The starting design is an 82-residue minibinder with three helices, modelled against a mostly helical patch of a Streptomyces protein containing a type IV restriction endonuclease Mrr domain. All structures and binding effects described here are computed, not measured.

Target: MTIRTSRDAVAAAASYLRWLGFRDVVQPEDRPASGVDLRAPGLVAQVDPSTRPTGLRAVECLWLNGLSASGVSVFFSLAGYTPEARSRAAEIGLPLFVLDLTGTPQPVNNAADDLTAGGA

Starting binder: MDFLRARRELHALPPADQDKARVHFFEAFDEFLADLARSDGAVEAAGGSEGEQRRRYRRIYKRALRGLLRRFAAIFRHFREQ

Predicted starting complex, target first:
């Protein structure tokens, strides 16, 4: 799959999460106030399809949402992450992925490597 | 209160209390997001240089986040004192 739209990016992330073993991955019907694009039991995820690197505020807000939902928080970005976002994600153990041109998520920190190795 | 401590404190509660604490977290978090959206709009409307706006966004966010984490601490304290 080639990423052409924000919907393509969300679909790619959803397929990847299902491949990892997360069950009942859904796109919330309402636009969530927190920016959550994908939800599953024990999981919240956000997909940033923009051309700008994902920043600190987005990472911190997604993590806080995951804390409330009793699950892991996972971020997928098309353009990558600012240094501050990467540093915070490493501190809090939040998996970061970058979607490549084929739509395949690539882990970019240790938490994402661990998630990929261990699955859901 | 920091992010790692918040998670650790939540997970130290009995499961039933974790569920109750999460309801309060969700309420506090929804209010935090609404306040940020309102403040972001006010910063945009006030104008100024890109640098001035970025500094205002950062300052408002940090203050709001600190307040949210204090509310989390109060929630944990409540369940510990029961």
């Amino acid at each position: 799959m080639t990423i052409r739209t924000s919907r393509d990016a969300v679909a790619a992330a959803a397929s990847y999460l299902r491949w990892l073993g997360f069950r009942d991955v859904v796109q919330p019907e309402d636009r969530p106030a927190s920016g959550v694009d994908l939800r599953a039991p024990g999981l919240v995820a956000q997909v940033d399809p923009s051309t700008r690197p994902t920043g600190l505020r987005a990472v911190e807000c997604l993590w806080l949402n995951g804390l409330s939902a009793s699950g892991v928080s996972v971020f997928f970005s098309l353009a990558g992450y600012t240094p501050e976002a990467r540093s915070r994600a490493a501190e809090i153990g939040l998996p970061l992925f970058v979607l490549d041109l084929t739509g395949t998520p690539q882990p970019v920190n240790n938490a994402a490597d661990d998630l990929t190795a261990g699955g859901a | 209160m920091d992010f790692l401590r918040a998670r650790r404190e939540l997970h130290a509660l009995p499961p039933a209390d974790q569920d109750k604490a999460r309801v309060h977290f969700f309420e506090a978090f929804d209010e935090f997001l609404a306040d940020l959206a309102r403040s972001d709009g006010a910063v945009e409307a006030a104008g100024g240089s890109e640098g001035e706006q970025r500094r205002r966004y950062r300052r408002i966010y940090k203050r709001a986040l600190r307040g949210l984490l204090r509310r989390f601490a109060a929630i944990f304290r409540h369940f510990r004192e029961q």

Binder helix 1 sets Phe3 among target Glu60, Trp63, Leu64, Arg88 and Ile92, with Arg7 and Leu10 against target Leu67. Helix 2 runs from Arg22, hydrogen-bonded to target Ser70, to Asp40, which forms a salt bridge with target Arg57. Helix 3 brings Tyr61 to target Arg57 and Glu60, and Leu68 and Phe72 to target Leu64. Residues belong to the binder unless marked as the target's.

## Mutant 1

What does changing Leu10 to Phe do? Predicted affinity falls sharply. Leu10 rests on target Leu67, and the mutant has no reliable pose, so the larger ring may not fit there.

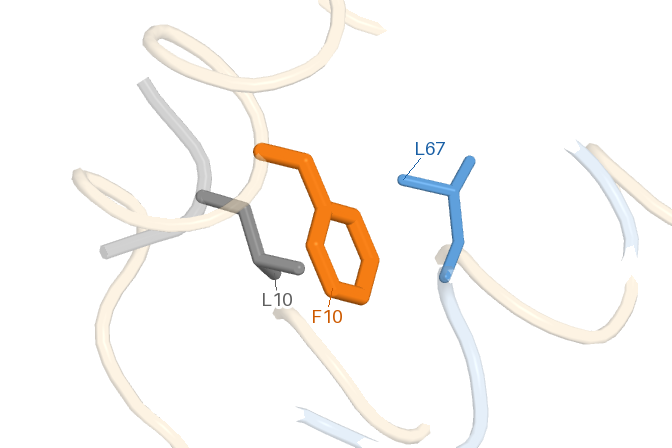
Leu10 to Phe beside target Leu67, with the old side chain gray, the new one orange and target residues blue. Only one of the repeated predictions is pictured each time, with dashes for its possible hydrogen bonds; a bond that most other predictions lack is treated as absent in the text.

## Mutant 2

How do Arg22 to Lys and Leu65 to Glu fare? The mutant ranks far lower and cannot be placed confidently. Lysine may miss arginine's hydrogen bond to target Ser70, while Glu65 would put negative charge near target Glu60.

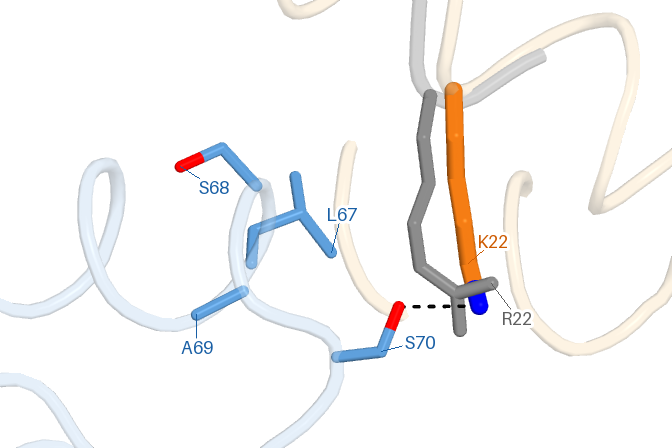
Arg22 to Lys near target Ser68 and Ser70.

## Mutant 3

What about Phe25 to Asn with Phe26 to Ala? This pair is predicted to bind far better and becomes the running best. Position 25 still lies against target Ser68, position 26 still grazes it, and Phe72 loses its packing against target Leu64. These contacts do not explain the gain, and neither change can be credited alone.

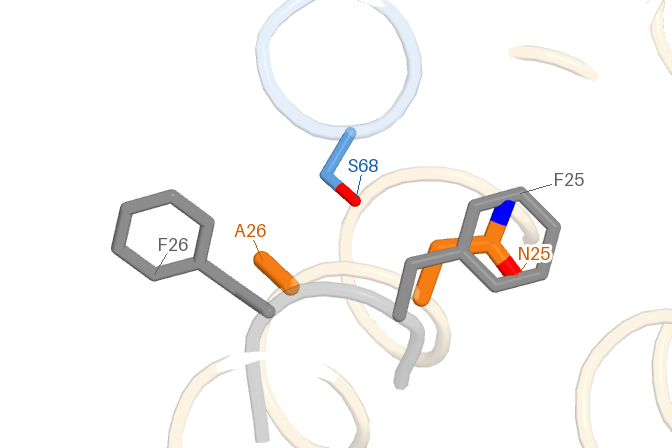
Phe25 to Asn and Phe26 to Ala beside target Ser68.

## Mutant 4

With Asn25 and Ala26 carried forward, what follows from Ala6 to Asp and Tyr61 to Gln? Predicted binding is greatly reduced, with no dependable pose. Tyr61 lies against target Arg57 and hydrogen-bonds to target Glu60, a double role glutamine may not fill. Asp6 also adds charge near the nonpolar target Leu67.

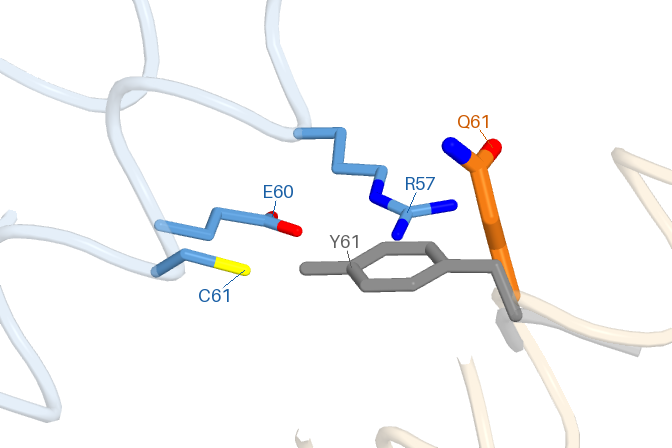
Tyr61 to Gln, overlaid on the earlier pose, with target Arg57 and Glu60.

## Mutant 5

Where do Arg7 to Gly and Ala26 to Gln leave the design? It is a much poorer predicted binder. Arg7 covers target Trp63 and Leu67 and hydrogen-bonds to the backbone of target Ile92, whereas glycine hardly reaches the surface. Gln26 gains contact with target Ser68, so losing arginine seems the likelier cause.

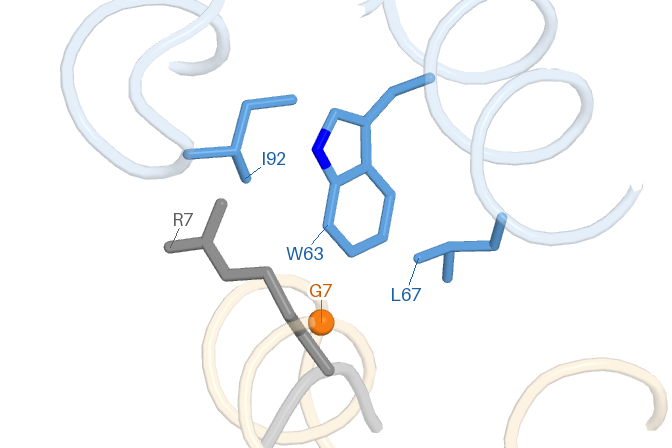
Arg7 to Gly with target Trp63, Leu67 and Ile92.

## Mutant 6

How does Leu65 to Tyr compare? It ranks far below the running best. Leu65 only brushes target Glu60 and Leu64. Tyrosine might crowd this spot, but there is no trustworthy pose to confirm that.

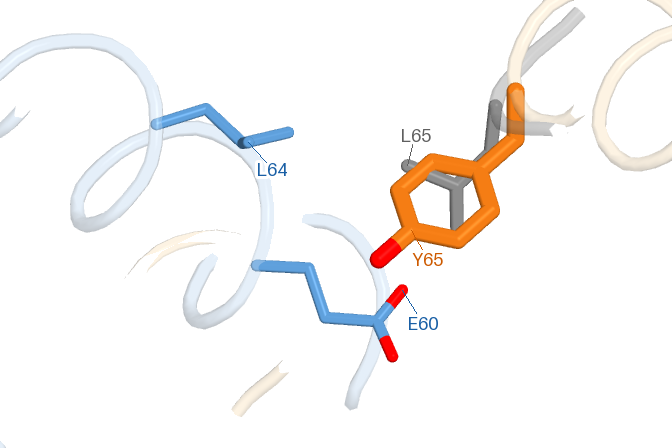
Leu65 to Tyr near target Glu60 and Leu64.

## Mutant 7

What happens with Phe3 to Glu and Leu65 to Trp? Predicted affinity falls steeply. Glu3 forms a salt bridge with target Arg88 but gives up target Glu60 and Leu64, against which Trp65 now packs. Other contacts shift, with Arg7 leaving target Leu67. The new interactions apparently cannot make up for the lost phenyl ring, though tryptophan may carry its own cost.

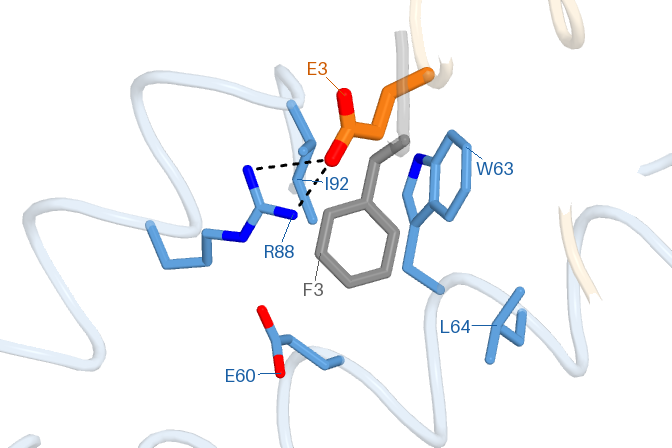
Phe3 to Glu among target Trp63, Leu64, Arg88 and Ile92.

## Mutant 8

And Phe3 to Ile alone? This mutant is predicted to bind worse. Isoleucine keeps target Glu60 and Trp63 but loses target Leu64, Arg88 and Ile92, and new contacts from Asn25 and Phe32 do not compensate. The site seems to need the ring's reach as well as its hydrophobicity.

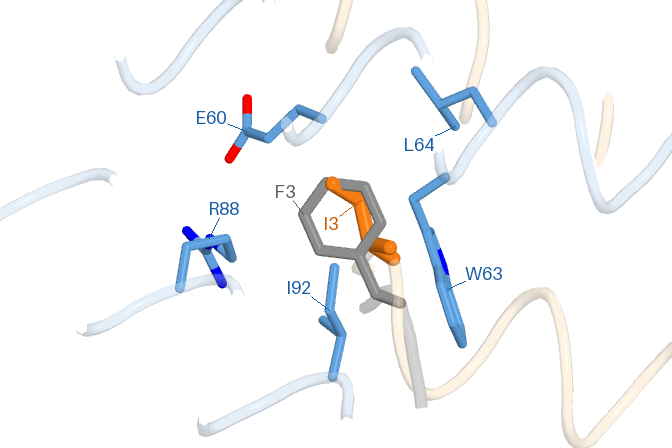
Phe3 to Ile among target Glu60, Trp63, Leu64, Arg88 and Ile92.

## Mutant 9

What comes of combining Leu4 to Ser, Arg22 to Met, Asp40 to Gln and Leu68 to Ile? Predicted binding is much reduced, and the pose is uncertain. The changes remove the groups that bond to target Ser70 and Arg57 and replace leucines lying on target Ile92 and Leu64. Their effects cannot be separated.

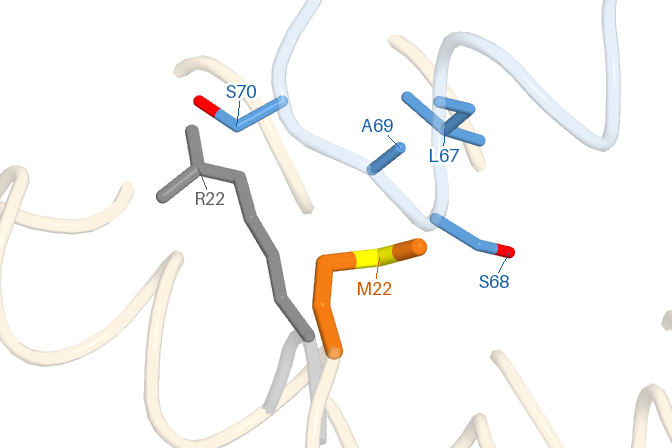
Arg22 to Met, overlaid on the earlier pose, with target Ser68 and Ser70.

## Mutant 10

How does the design respond to Arg22 to Ser and Phe29 to Asn? It ranks far lower, with no convincing placement. Serine is probably too short to reach target Ser70, and polar asparagine offers target Leu64 less nonpolar surface than Phe29 does.

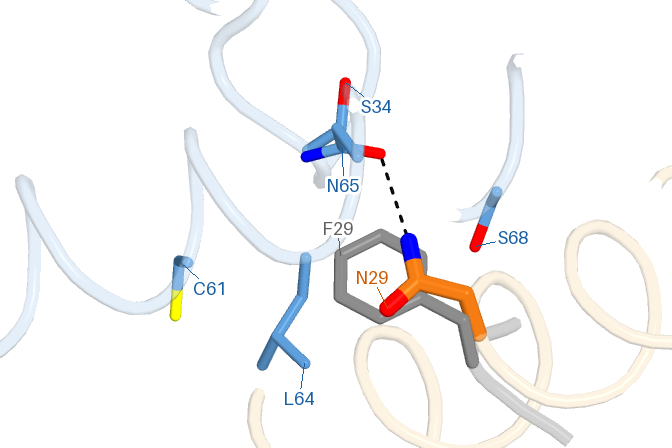
Phe29 to Asn near target Leu64 and Asn65.

## Mutant 11

What do Phe29 to Leu and Phe72 to Ile do together? Predicted binding is essentially unchanged, and the running best stays. Leu29 keeps the contacts with target Leu64 and Asn65, and Asp30 gains a salt bridge to target Arg31. However, position 72 and Arg7 both come off target Leu67, so gains and losses may cancel.

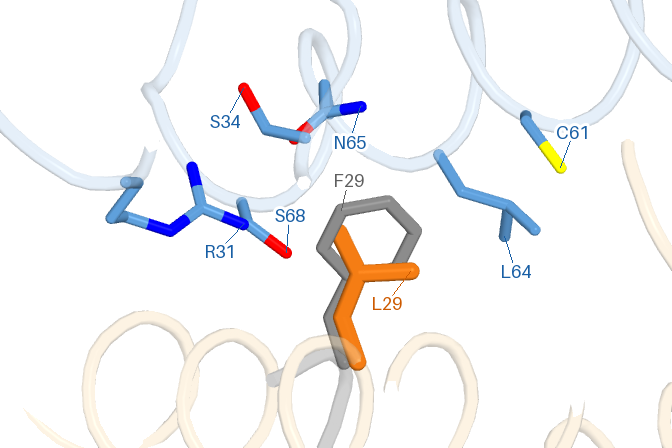
Phe29 to Leu with target Arg31, Leu64 and Asn65.

## Mutant 12

Where does Phe72 to Lys rank? It ranks far lower and yields no reliable pose. In the running best, Phe72 lies against target Leu67, a nonpolar neighbour that probably suits a charged side chain poorly.

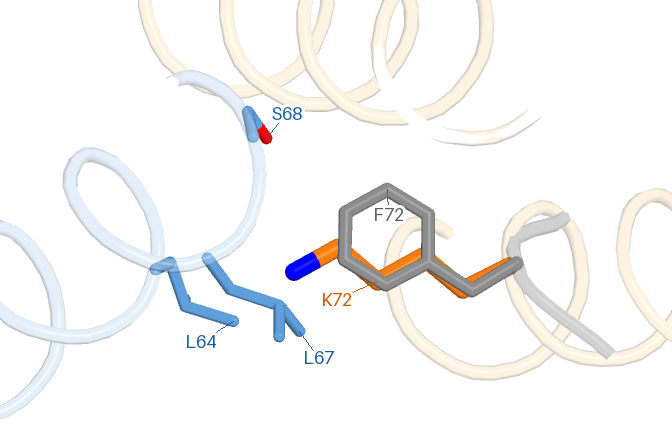
Phe72 to Lys, overlaid on the earlier pose, with target Leu64 and Leu67.

## Mutant 13

What is the effect of Phe3 to Glu, Arg7 to Phe, Arg22 to Thr and Asp40 to Ile? Predicted affinity falls a long way, leaving the pose unresolved. The ring against target Trp63 disappears along with the polar partners of target Ile92, Ser70 and Arg57, and any of these losses could matter.

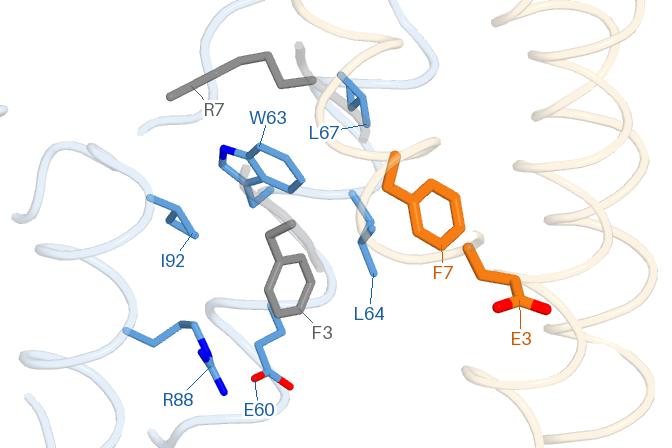
Arg7 to Phe and Phe3 to Glu, overlaid on the earlier pose, with target Trp63, Leu67 and Ile92.

## Mutant 14

How about Leu33 to Met with Tyr61 to Phe? The result is a far poorer predicted binder. Phe61 still lies on target Arg57 but lacks the hydroxyl that bonds to target Glu60. Met33 loses leucine's contact with target Ser34 and only skims the surface. The hydrogen bond may be important, though this pair does not isolate it.

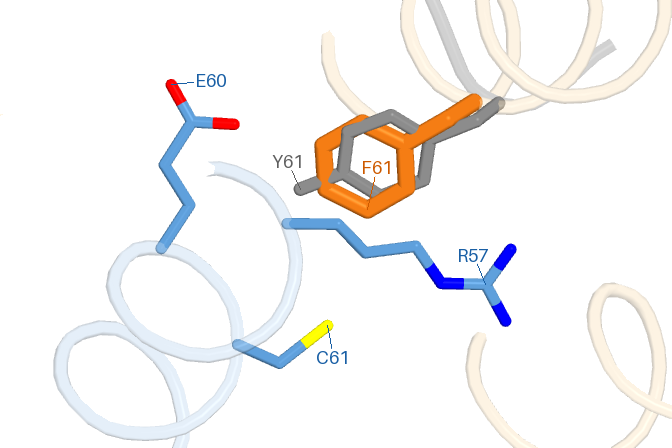
Tyr61 to Phe with target Arg57, Glu60 and Cys61.

## Mutant 15

What if Phe3, Arg7 and Arg22 all change to Leu, and Tyr57 to Glu? The mutant is predicted to bind far worse and has no clear pose. Leucine offers neither the breadth of Phe3 nor the arginines' hydrogen bonds to target Ile92 and Ser70. Tyr57 makes no consistent target contact, so its part is unclear.

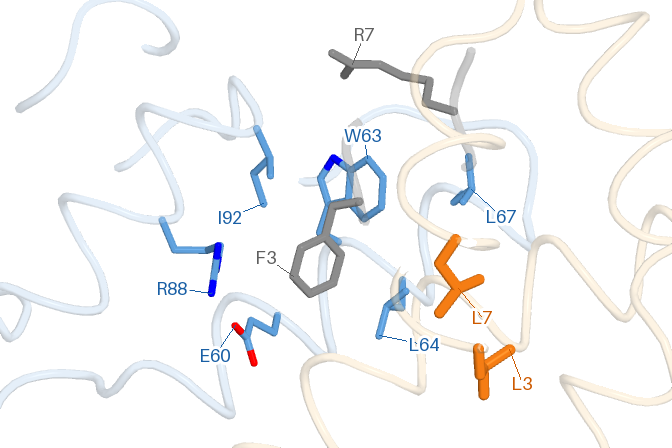
Phe3 to Leu and Arg7 to Leu, overlaid on the earlier pose, with target Trp63, Leu67 and Ile92.

## Mutant 16

How do Asn25 to Asp, Phe29 to Tyr, Tyr57 to Phe and Leu65 to Ala turn out? Predicted binding is strongly reduced. A charge beside target Ser68 or a hydroxyl beside target Leu64 could be costly, as could a gap left by Leu65. Without a dependable pose, the cause stays open.

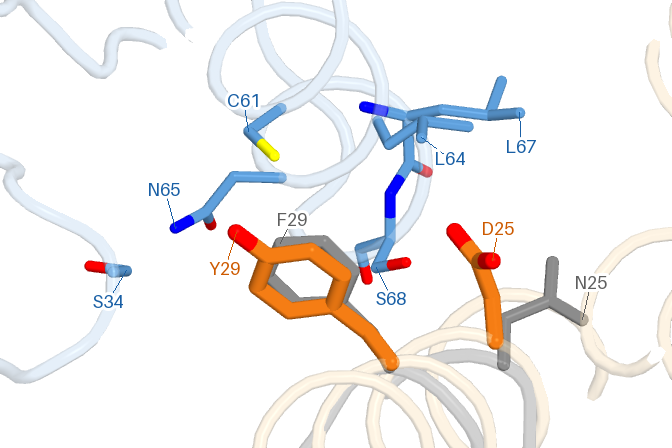
Phe29 to Tyr and Asn25 to Asp, overlaid on the earlier pose, with target Leu64, Asn65 and Ser68.

## Mutant 17

What does Leu36 to Tyr bring? Predicted affinity falls heavily, and the binder cannot be placed with confidence. Leu36 only grazes target Arg57, so lost contact explains little, and the ring may simply be too bulky.

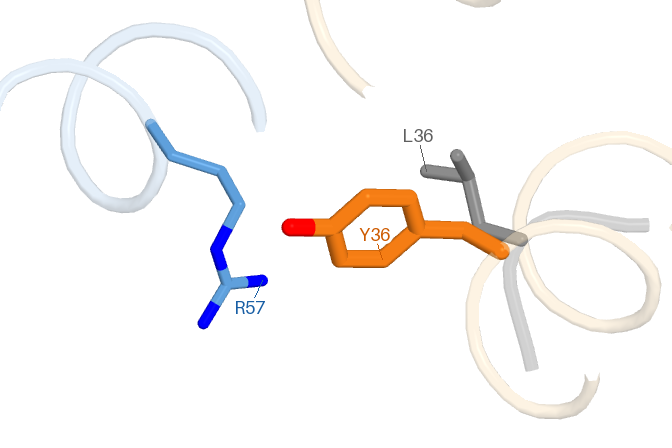
Leu36 to Tyr beside target Arg57.

## Mutant 18

How does Phe29 to Leu do on its own? It ranks higher and joins the running best. Leucine retains target Leu64 and Asn65, Asp30 pairs with target Arg31, and Leu36 settles against target Arg57, although Asn25 loosens from target Ser68. A smaller hydrophobic side chain may let helix 2 seat better. This also suggests that Phe72 to Ile offsets the benefit in mutant 11.

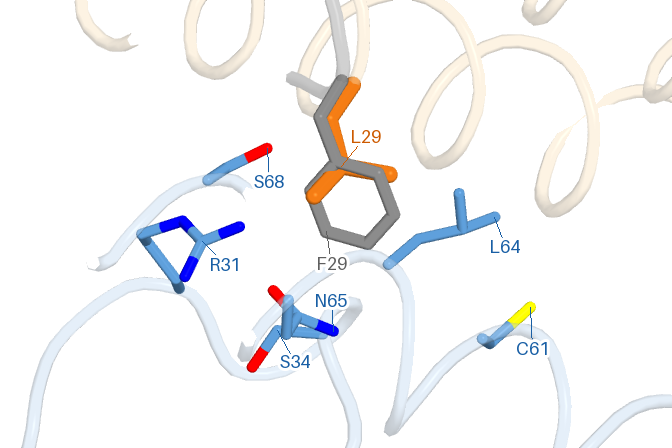
Phe29 to Leu with target Arg31, Leu64, Asn65 and Ser68.

## Mutant 19

With Leu29 in place, what do Met1 to Ser, Asn25 to Met, Ala26 to Gln and Leu69 to Phe do? Predicted affinity rises, and all four are kept. Each position previously makes little or no target contact. Now Ser1 hydrogen-bonds to target Glu91, Met25 meets target Leu67, Gln26 meets target Ser68, and Phe69 covers target Leu64. Together these seem to outweigh losing the Asp30 salt bridge and the contact of Phe72 with target Leu67.

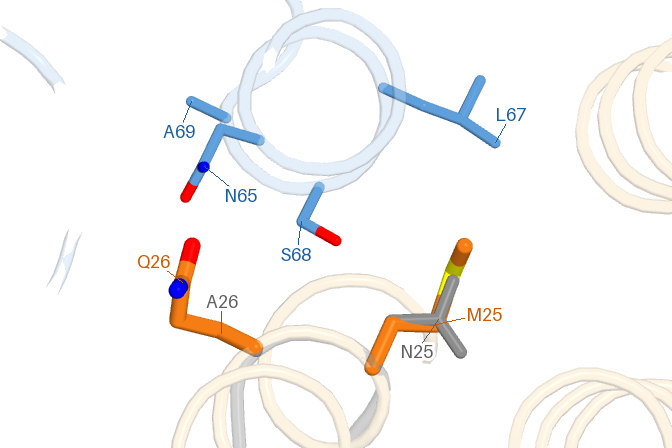
Ala26 to Gln and Asn25 to Met near target Leu67 and Ser68.

## What this target wants

Mutant 19 is the best design overall. It carries Ser1, Met25, Gln26, Leu29 and Phe69, ranks far higher than the start, and has a confidently predicted interface.

Final binder: SDFLRARRELHALPPADQDKARVHMQEALDEFLADLARSDGAVEAAGGSEGEQRRRYRRIYKRALRGLFRRFAAIFRHFREQ

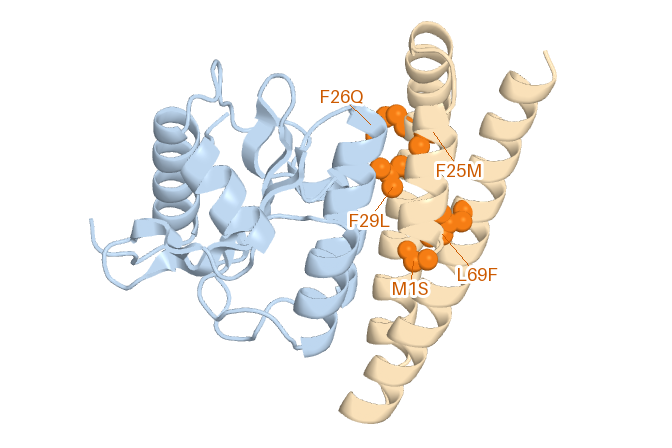
The final complex, with the target pale blue, the binder pale orange and side chains that differ from the start as orange spheres.

The predictions favor nonpolar cover over target Trp63, Leu64 and Leu67. Single changes give the clearest preferences: Phe over Ile at binder position 3, Leu over Phe at 10 and 29, and Phe over Lys at 72. Ser1, Met25, Gln26 and Phe69 extend the interface, but are supported only as a group.

Around this centre, the predictions favor keeping polar partners: Arg7 for the backbone of target Ile92, Arg22 for the stretch from target Leu67 to Ser70, Asp40 for target Arg57, and Tyr61 for target Glu60. That evidence comes from combined changes and is less certain. The changes to avoid are tyrosine in place of leucine at 36 or 65, new charges against the nonpolar centre, and removing several polar anchors at once.